The binding site on this target, a peptidase S16 (Lon domain) protein from Alphaproteobacteria, spreads across strands, helices and loops, and mixes hydrophobic side chains with acidic and polar ones. A nanobody has to cover the greasy surfaces without leaving charges or hydrogen-bonding groups buried and unpaired. All structures and binding effects described here come from computation, not from measurement.

Target sequence: MLPYFQDMSHPIDPPEDLPLFPLQGVILLPGEILPLNVFEPRYLNMLDDVRRGSGHLGIIQSRSGTDLQQPVLAGTGSVGRLKQWQETGDGRYLISLVGISRFRLVREVERQTPYRVATVDYSLYRDDRLPRAAIEGDHDRLLQLLQAWFKAEDLTADWDSVRATPLATLVDQLSMSAPFPSDDRQALLEARGPAQRLTLILALLAERIAGEAGGAMH

Starting nanobody: QVKLEESGGGSVQAGGSLRLSCAASGHDFSAYSMGWFRQVPGKEREGVARINIFFRITWYADSVRDRFTISQDNAKNTVYLQMNSLKLEDTAIYYCTLGPQSFSYIIEKDLVWGQGTQVTVSS

In silico complex, binder last:
């Protein structure tokens, strides 16, 4: 019995022409999950098309200060595969995307759709579809900086869980979820891999902690 | 359909305790943050507490820190707010919320909201 026979559009390979969801401050890394609340009519239309088609869409940042009718897009984004979707009862959808691969934006293509579509190039990121490789790095310093920053922000965490998380996974999850400025988050996306992301995160956290110590004017 | 169902509200004397619950259904919420806002009628809603499923990162508003505790049961997709040492100013409608992962801030329009549950604290 095939309970989802009408939903046979689960290709392993992402398409070269990709509907885009521009989002300032949001990135998606391979193997990670991005939840989104979709409410704008053009993106509801896109979601319907994605569900009936390839099941894939592109997450790509729009540039700050260009928030006009057609904001300028970053040069690098990620394709996500729609994992699940549910209506929230008020005309919105809650969705989850799983990151498949980063891509280089090649060109936007004209379509009769309310959302943007682009040709993308995955060739620089073929390793993104492989299982995440373990990395070596200063795990203790990362935890030390996180604990200091959490204390300054009055946050707590399950530090046993943080310590038990593989370093590459921790780095990628922090890249997506910690409140870095959009340009810093784009640099994290564009880093070659988790080892380079770790280097950037250590610098960003150290700078943030130093800035909070020096930001006593509030 | 995604549904957030709050329970556990009610009336209590100042200094007492209540425990709110919010069950989420209709979705896999393993990659989400859940939390609580409250609203006094005629005033703006304010964040009370959040929990990020990732490493159980928690945040509390200053007015409730050390009195309120948020926790989550991932197996039941349920978040709890334990409210101790309740004060008159804690009287409000409490809303369960669901949204993207975030460490420190929430944009209200990105959230899914429950129906709300009344908490009344009397002297």

Numbering runs sequentially along each chain, without an antibody scheme. At the start, the binder's N-terminus and CDR1 lie on the target's strands, CDR2 meets the region from target Phe150 to Gln173, and CDR3 reaches both areas.

## Trial 1: F55L/I57V

Both substitutions are in CDR2. Binder Phe55 packs on target Val162 and Leu170 and forms a backbone hydrogen bond with Asp158, while binder Ile57 rests on target Phe150. The predicted effect is positive, and the pair is carried forward.

Leu55 keeps only the Leu170 contact, and Val57 stays on Phe150. Binder Phe54 gains target Thr169, and binder Gln101 bonds to target Gln173. Smaller hydrophobic side chains may let the loop settle better, though neither substitution can be credited alone.

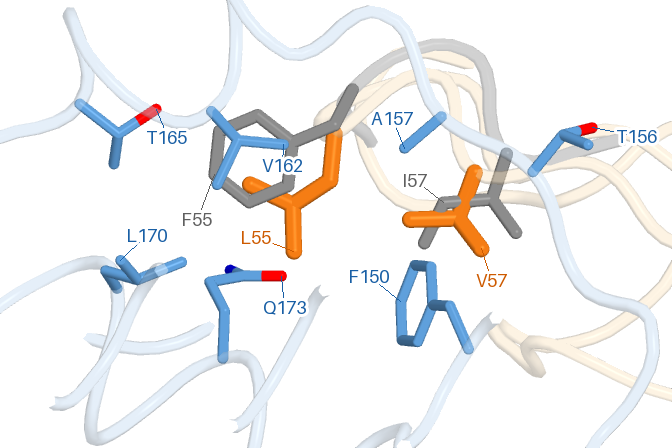
F55L/I57V near target Phe150, Val162 and Leu170, with old side chains gray, new ones orange and target residues blue. Throughout, dashed lines are the polar contacts of just the one model drawn; the discussion ignores those that don't recur across predictions.

## Trial 2: Y32V

In CDR1, Tyr32 packs on target Pro35 and Leu94 and hydrogen-bonds to Ser96 and the Ile95 backbone. The valine variant is superior by the score and becomes the best design so far.

Val32 touches only Pro35, but binder Leu98 now reaches target Leu94, and binder Gln101 trades target Gln173 for the Ile33 backbone. Removing the bulky ring plausibly lets CDR3 approach the strands, outweighing the lost hydrogen bonds.

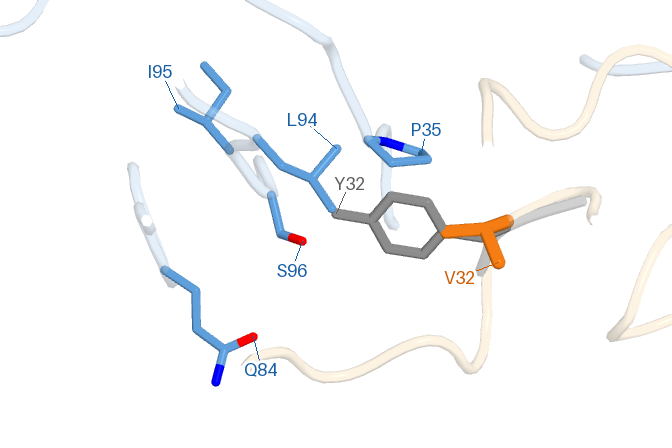
Y32V with target Pro35, Leu94, Ile95 and Ser96.

## Trial 3: F103A/K109S

Phe103 of CDR3 sits among target Phe150, Leu155, Leu174, Ser177, Ala178 and Pro179, with a backbone hydrogen bond to Ser177. Binder Lys109 lies on target Phe39 and bonds through its backbone to Arg92. Shortening both is predicted to be strongly deleterious.

Ala103 only grazes Ser177, and Ser109 hardly reaches target Asn37 and Arg92. Emptying the hydrophobic pocket is a likely cost, but the two losses cannot be separated here.

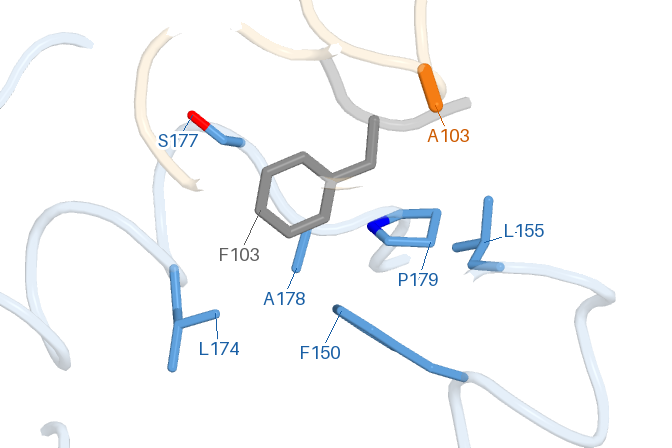
F103A amid target Phe150, Leu155, Leu174 and Ser177 to Pro179.

## Trial 4: S104V

Ser104 of CDR3 makes only glancing contact with target Pro179. Valine here is predicted to be neutral, so serine stays.

Val104 does pack against the proline. This contact probably lies at the rim of the pocket, where a little more buried surface is worth little.

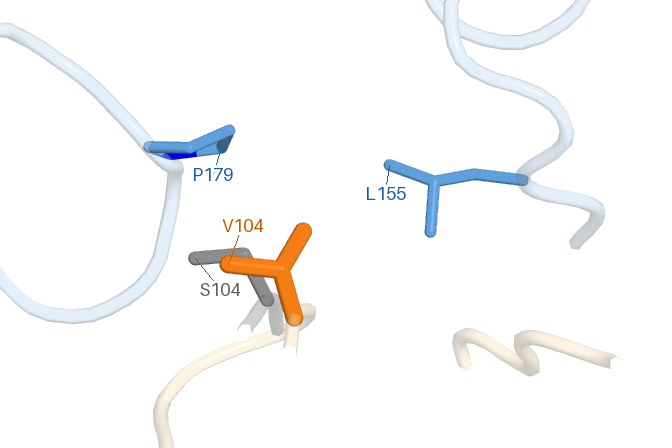
S104V beside target Leu155 and Pro179.

## Trial 5: F54R

The CDR2 residue Phe54 rests against target Thr169 and Gln173 on a helix. Arginine leaves the score essentially level and is not adopted.

Arg54 keeps Gln173, gives up Thr169 and forms a salt bridge with target Glu32. The ion pair may just repay the lost packing and the cost of stripping water from the charges.

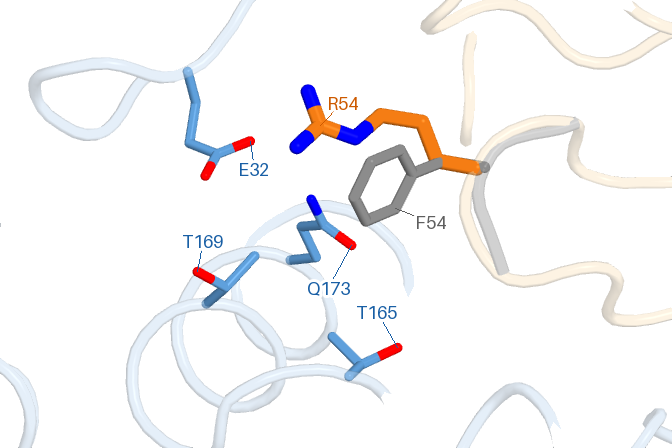
F54R with target Glu32, Thr169 and Gln173.

## Trial 6: L111F

Leu111, late in CDR3, hydrogen-bonds through its backbone to target Asn37. The predicted effect of phenylalanine is negligible, and leucine remains.

Phe111 packs on target Pro35, Leu36, Asn37 and Leu94, but the backbone bond disappears. Binder Leu98 also loses Leu94, and binder Gln101 loses target Ile33. The ring seems to exchange existing contacts for others of similar value.

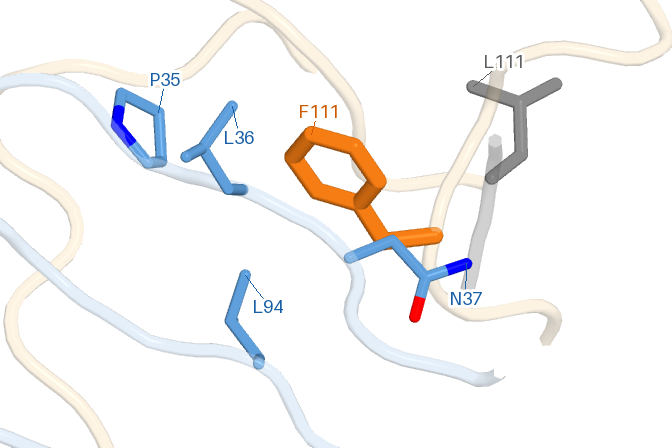
L111F against target Pro35, Leu36, Asn37 and Leu94.

## Trial 7: D28S

In CDR1, the backbone of Asp28 hydrogen-bonds to target Gln84. By the score, the serine variant is far inferior.

Ser28 scarcely meets Gln84, and binder His27, Gln101 and Phe103 lose target Ile95, Ile33 and Leu155, respectively. Serine has the same backbone groups, so the contacts do not readily explain so large a drop. Aspartate may help through its charge or by shaping the loop.

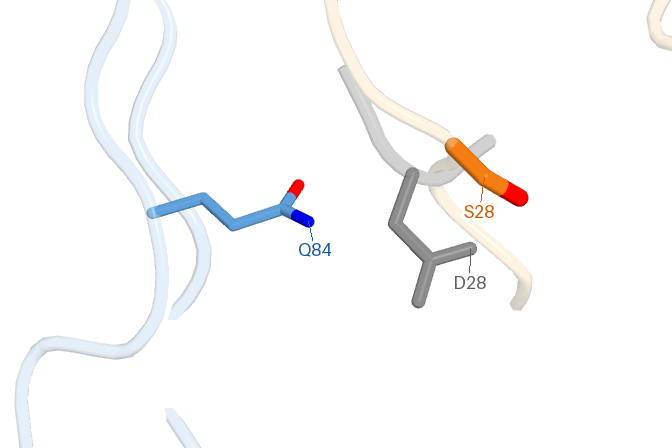
D28S next to target Gln84.

## Trial 8: P100R

Pro100 of CDR3 just brushes target Pro35. Arginine is predicted to be beneficial and joins the best design so far.

Arg100 packs on target Val26, Leu34 and Pro35, with no salt bridge evident. The gain probably comes from its long side chain covering hydrophobic surface that proline cannot reach.

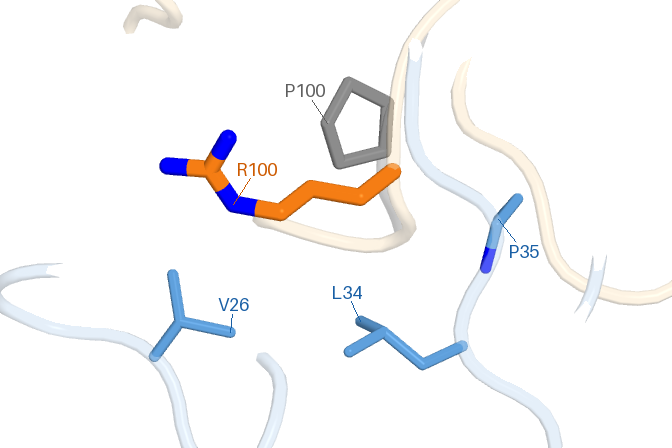
P100R with target Val26, Leu34 and Pro35.

## Trial 9: F54Y

This substitution adds a hydroxyl to binder Phe54, which lies on target Thr169 and Gln173. It is predicted to be neutral, and phenylalanine is retained.

Tyr54 makes the same contacts, and its hydroxyl finds no target partner. Like the arginine result, this suggests a partly exposed position that accepts various large side chains.

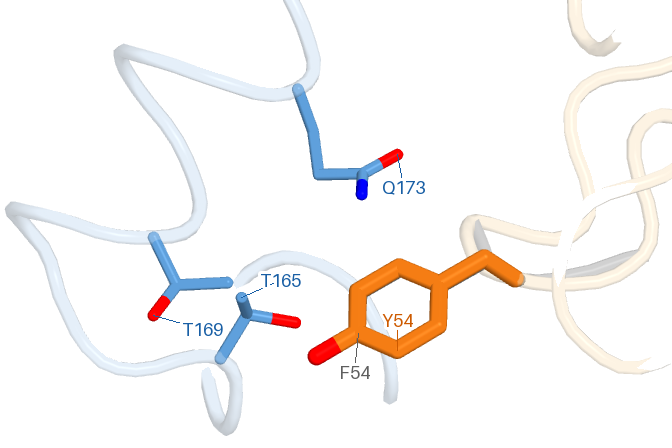
F54Y near target Thr165, Thr169 and Gln173.

## Trial 10: G99D/D110N

Both CDR3 residues touch the target only lightly, Gly99 at Pro35 and Asp110 at Asn37 and Phe39. The predicted effect is strongly negative.

The variant cannot be placed reliably on the target, so its contacts are unknown. Glycine may supply space or a backbone shape that the loop needs, or Asp110 may support the loop. Either substitution could be responsible.

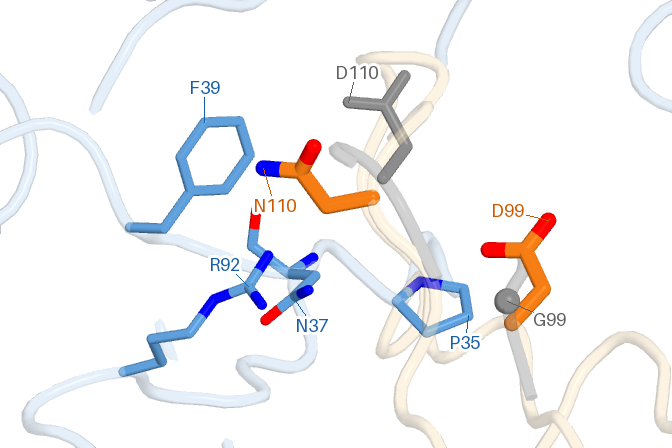
G99D/D110N laid onto the earlier design's pose, near target Pro35, Asn37, Phe39 and Arg92.

## Trial 11: R100D/Q101E

Binder Arg100 covers target Val26, Leu34 and Pro35. Its neighbour Gln101 hydrogen-bonds to the target's Ile33 backbone and, through its own backbone, to Ser177. The doubly acidic variant is much inferior by the score.

No dependable binding arrangement emerges. Adjacent carboxylates are probably costly to bury against this largely nonpolar surface, although their individual shares are unresolved.

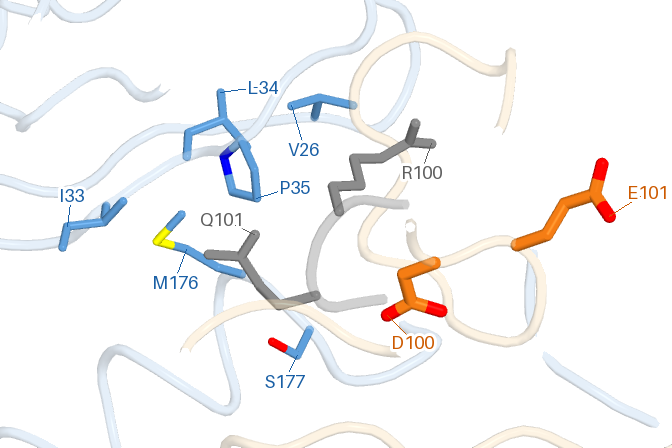
R100D/Q101E overlaid on the earlier design's pose, with target Val26, Ile33, Leu34, Pro35 and Ser177.

## Trial 12: R100G

Here the side chain of binder Arg100, which spans target Val26, Leu34 and Pro35, is removed. A large negative effect is predicted.

Gly100 holds no lasting contact, binder Gln101 loses target Ile33, and binder Phe103 loses target Pro179. Glycine offers neither arginine's reach nor proline's rigidity, so the surrounding loop may loosen.

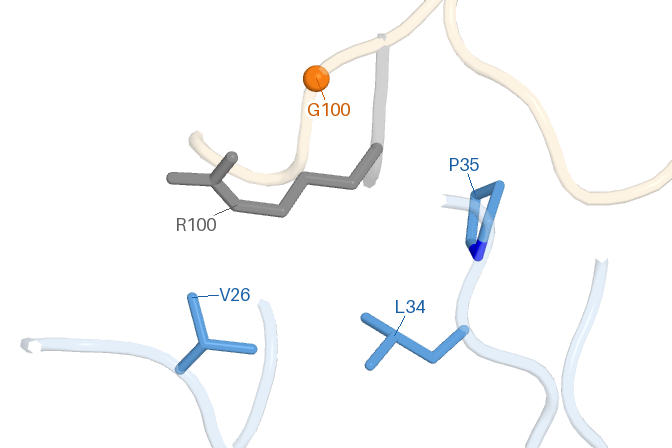
R100G beside target Val26, Leu34 and Pro35.

## Trial 13: V57T

In the best design so far, Val57 of CDR2 packs on target Phe150 and Leu155. Threonine is predicted to be severely deleterious.

The modelled complex is too uncertain to assign contacts. Threonine is nearly valine's shape, with a hydroxyl replacing a methyl, so polarity is the likely problem at a spot that accommodates both isoleucine and valine.

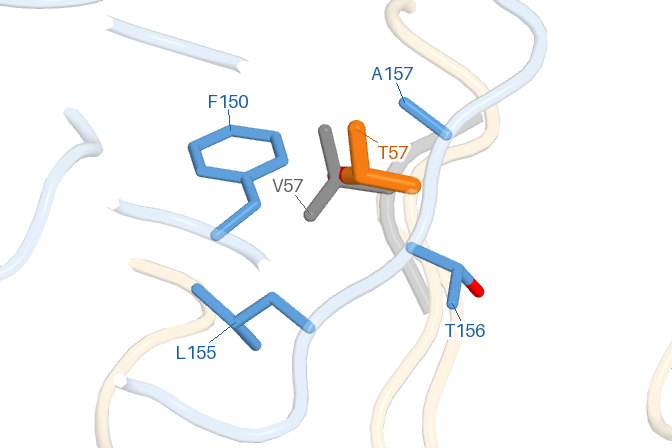
V57T placed on the earlier design's pose, near target Phe150 and Leu155.

## Trial 14: Q101E

Binder Gln101, which bonds to target Ser177 and the Ile33 backbone, now changes alone. The variant is inferior by the score and is set aside.

Glu101 loses both bonds and only skims Ser177, while binder Arg100 slips off target Val26. New contacts from binder Phe54 to target Leu170 and Leu174 do not compensate. Glutamine's amide can donate a hydrogen bond to a backbone carbonyl and a carboxylate cannot, which may explain the loss.

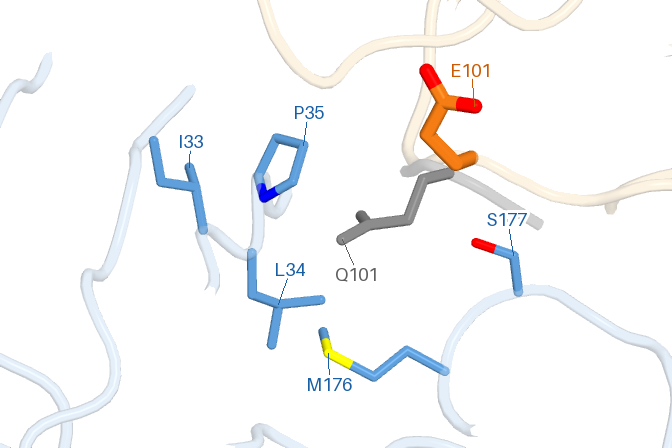
Q101E with target Ile33, Met176 and Ser177.

## Trial 15: A31S

Ala31 of CDR1 leans on target Ile33. Serine has no appreciable predicted effect, so alanine is kept.

Ser31 makes the same contact. Its hydroxyl can presumably face water, which would explain why polarity is tolerated here.

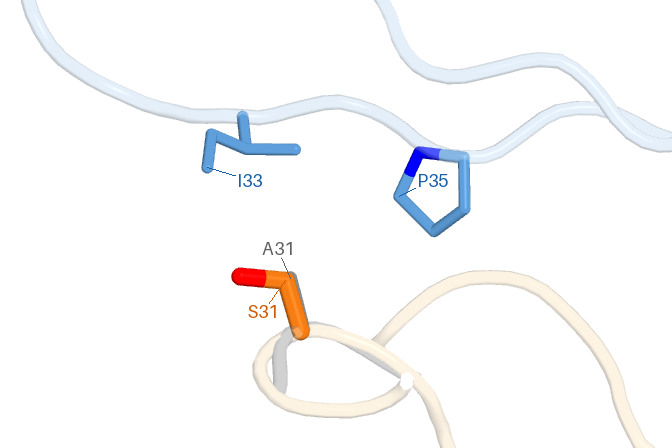
A31S near target Ile33 and Pro35.

## Trial 16: F103R

Binder Phe103 fills the pocket lined by target Phe150, Leu155, Leu174 and Ser177 to Pro179. Arginine is predicted to be highly deleterious.

No trustworthy pose is found. With Lys109 unchanged, this result points to position 103 itself, where the pocket probably needs nonpolar bulk and cannot pair a buried charge.

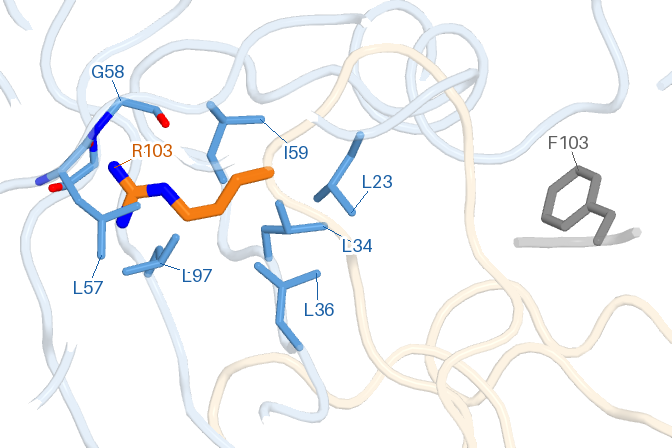
F103R superposed on the earlier design's pose, with target residues including Leu23, Leu34, Leu36 and Leu97.

## Trial 17: G26S

Gly26 of CDR1 is in marginal contact with target Gln86. The substitution is predicted to be neutral and is not carried forward.

Ser26 is equally marginal, but its neighbours shift. Binder His27 loses target Gln86 and Ile95, while binder Asp28 exchanges target Gln84 for Ile33 and Ser96. CDR1 appears to have alternative arrangements of similar merit.

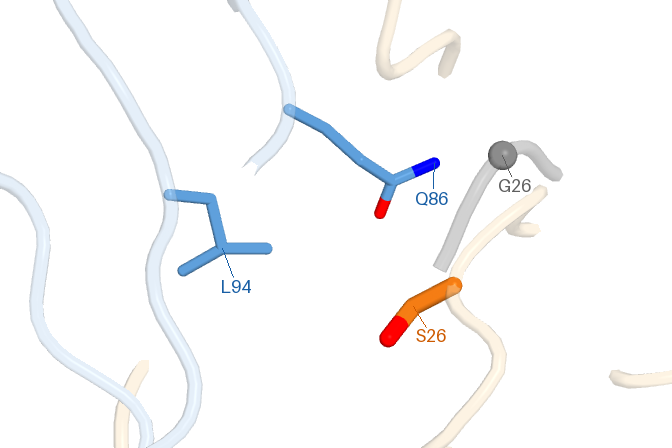
G26S near target Gln86 and Leu94, with the old binder laid onto the new pose.

## The resulting design

The best design overall comes from trial 8 and carries Y32V/F55L/I57V/P100R. It is far superior to the start by the score, and its interface is predicted with confidence.

Final nanobody: QVKLEESGGGSVQAGGSLRLSCAASGHDFSAVSMGWFRQVPGKEREGVARINIFLRVTWYADSVRDRFTISQDNAKNTVYLQMNSLKLEDTAIYYCTLGRQSFSYIIEKDLVWGQGTQVTVSS

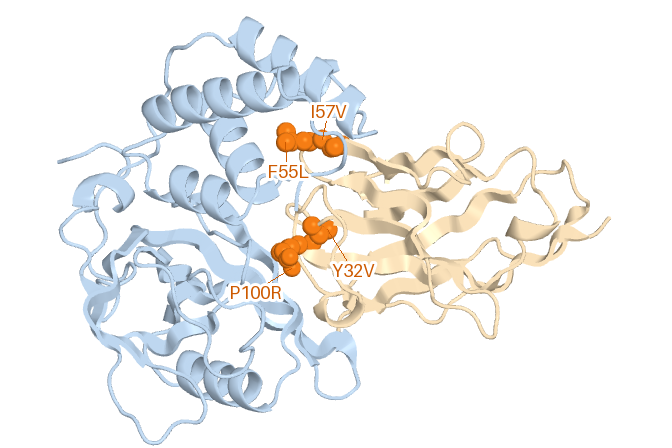
The whole final complex, with the target pale blue, the binder pale orange and side chains that differ from the start as orange spheres.

## What this target wants from a binder

The predictions favor nonpolar side chains around target Phe150 and Leu155: phenylalanine at binder position 103 and a small aliphatic residue at 57, accompanied by leucine at 55 on target Leu170. Near target Pro35, they favor compact valine at binder position 32, long arginine at 100 and a neutral amide at 101 for the target's Ile33 backbone. Binder Asp28 is also preferred, perhaps for the salt bridge it makes with target Lys83 in the final model.

Binder Val2 and His27 on the target's strands, Arg56 paired with target Asp158, and Thr58 bonded to target Thr156 also support the modelled interface, though none is varied. The substitutions tried at binder positions 26, 31, 54, 104 and 111 make little predicted difference, even when they add contacts.

The predictions argue against a hydroxyl at binder position 57, a charge at 103, glycine at 100, glutamate at 101 and serine at 28. They also disfavor the pairs F103A/K109S, G99D/D110N and R100D/Q101E, the second a reminder that residues with little target contact may still matter.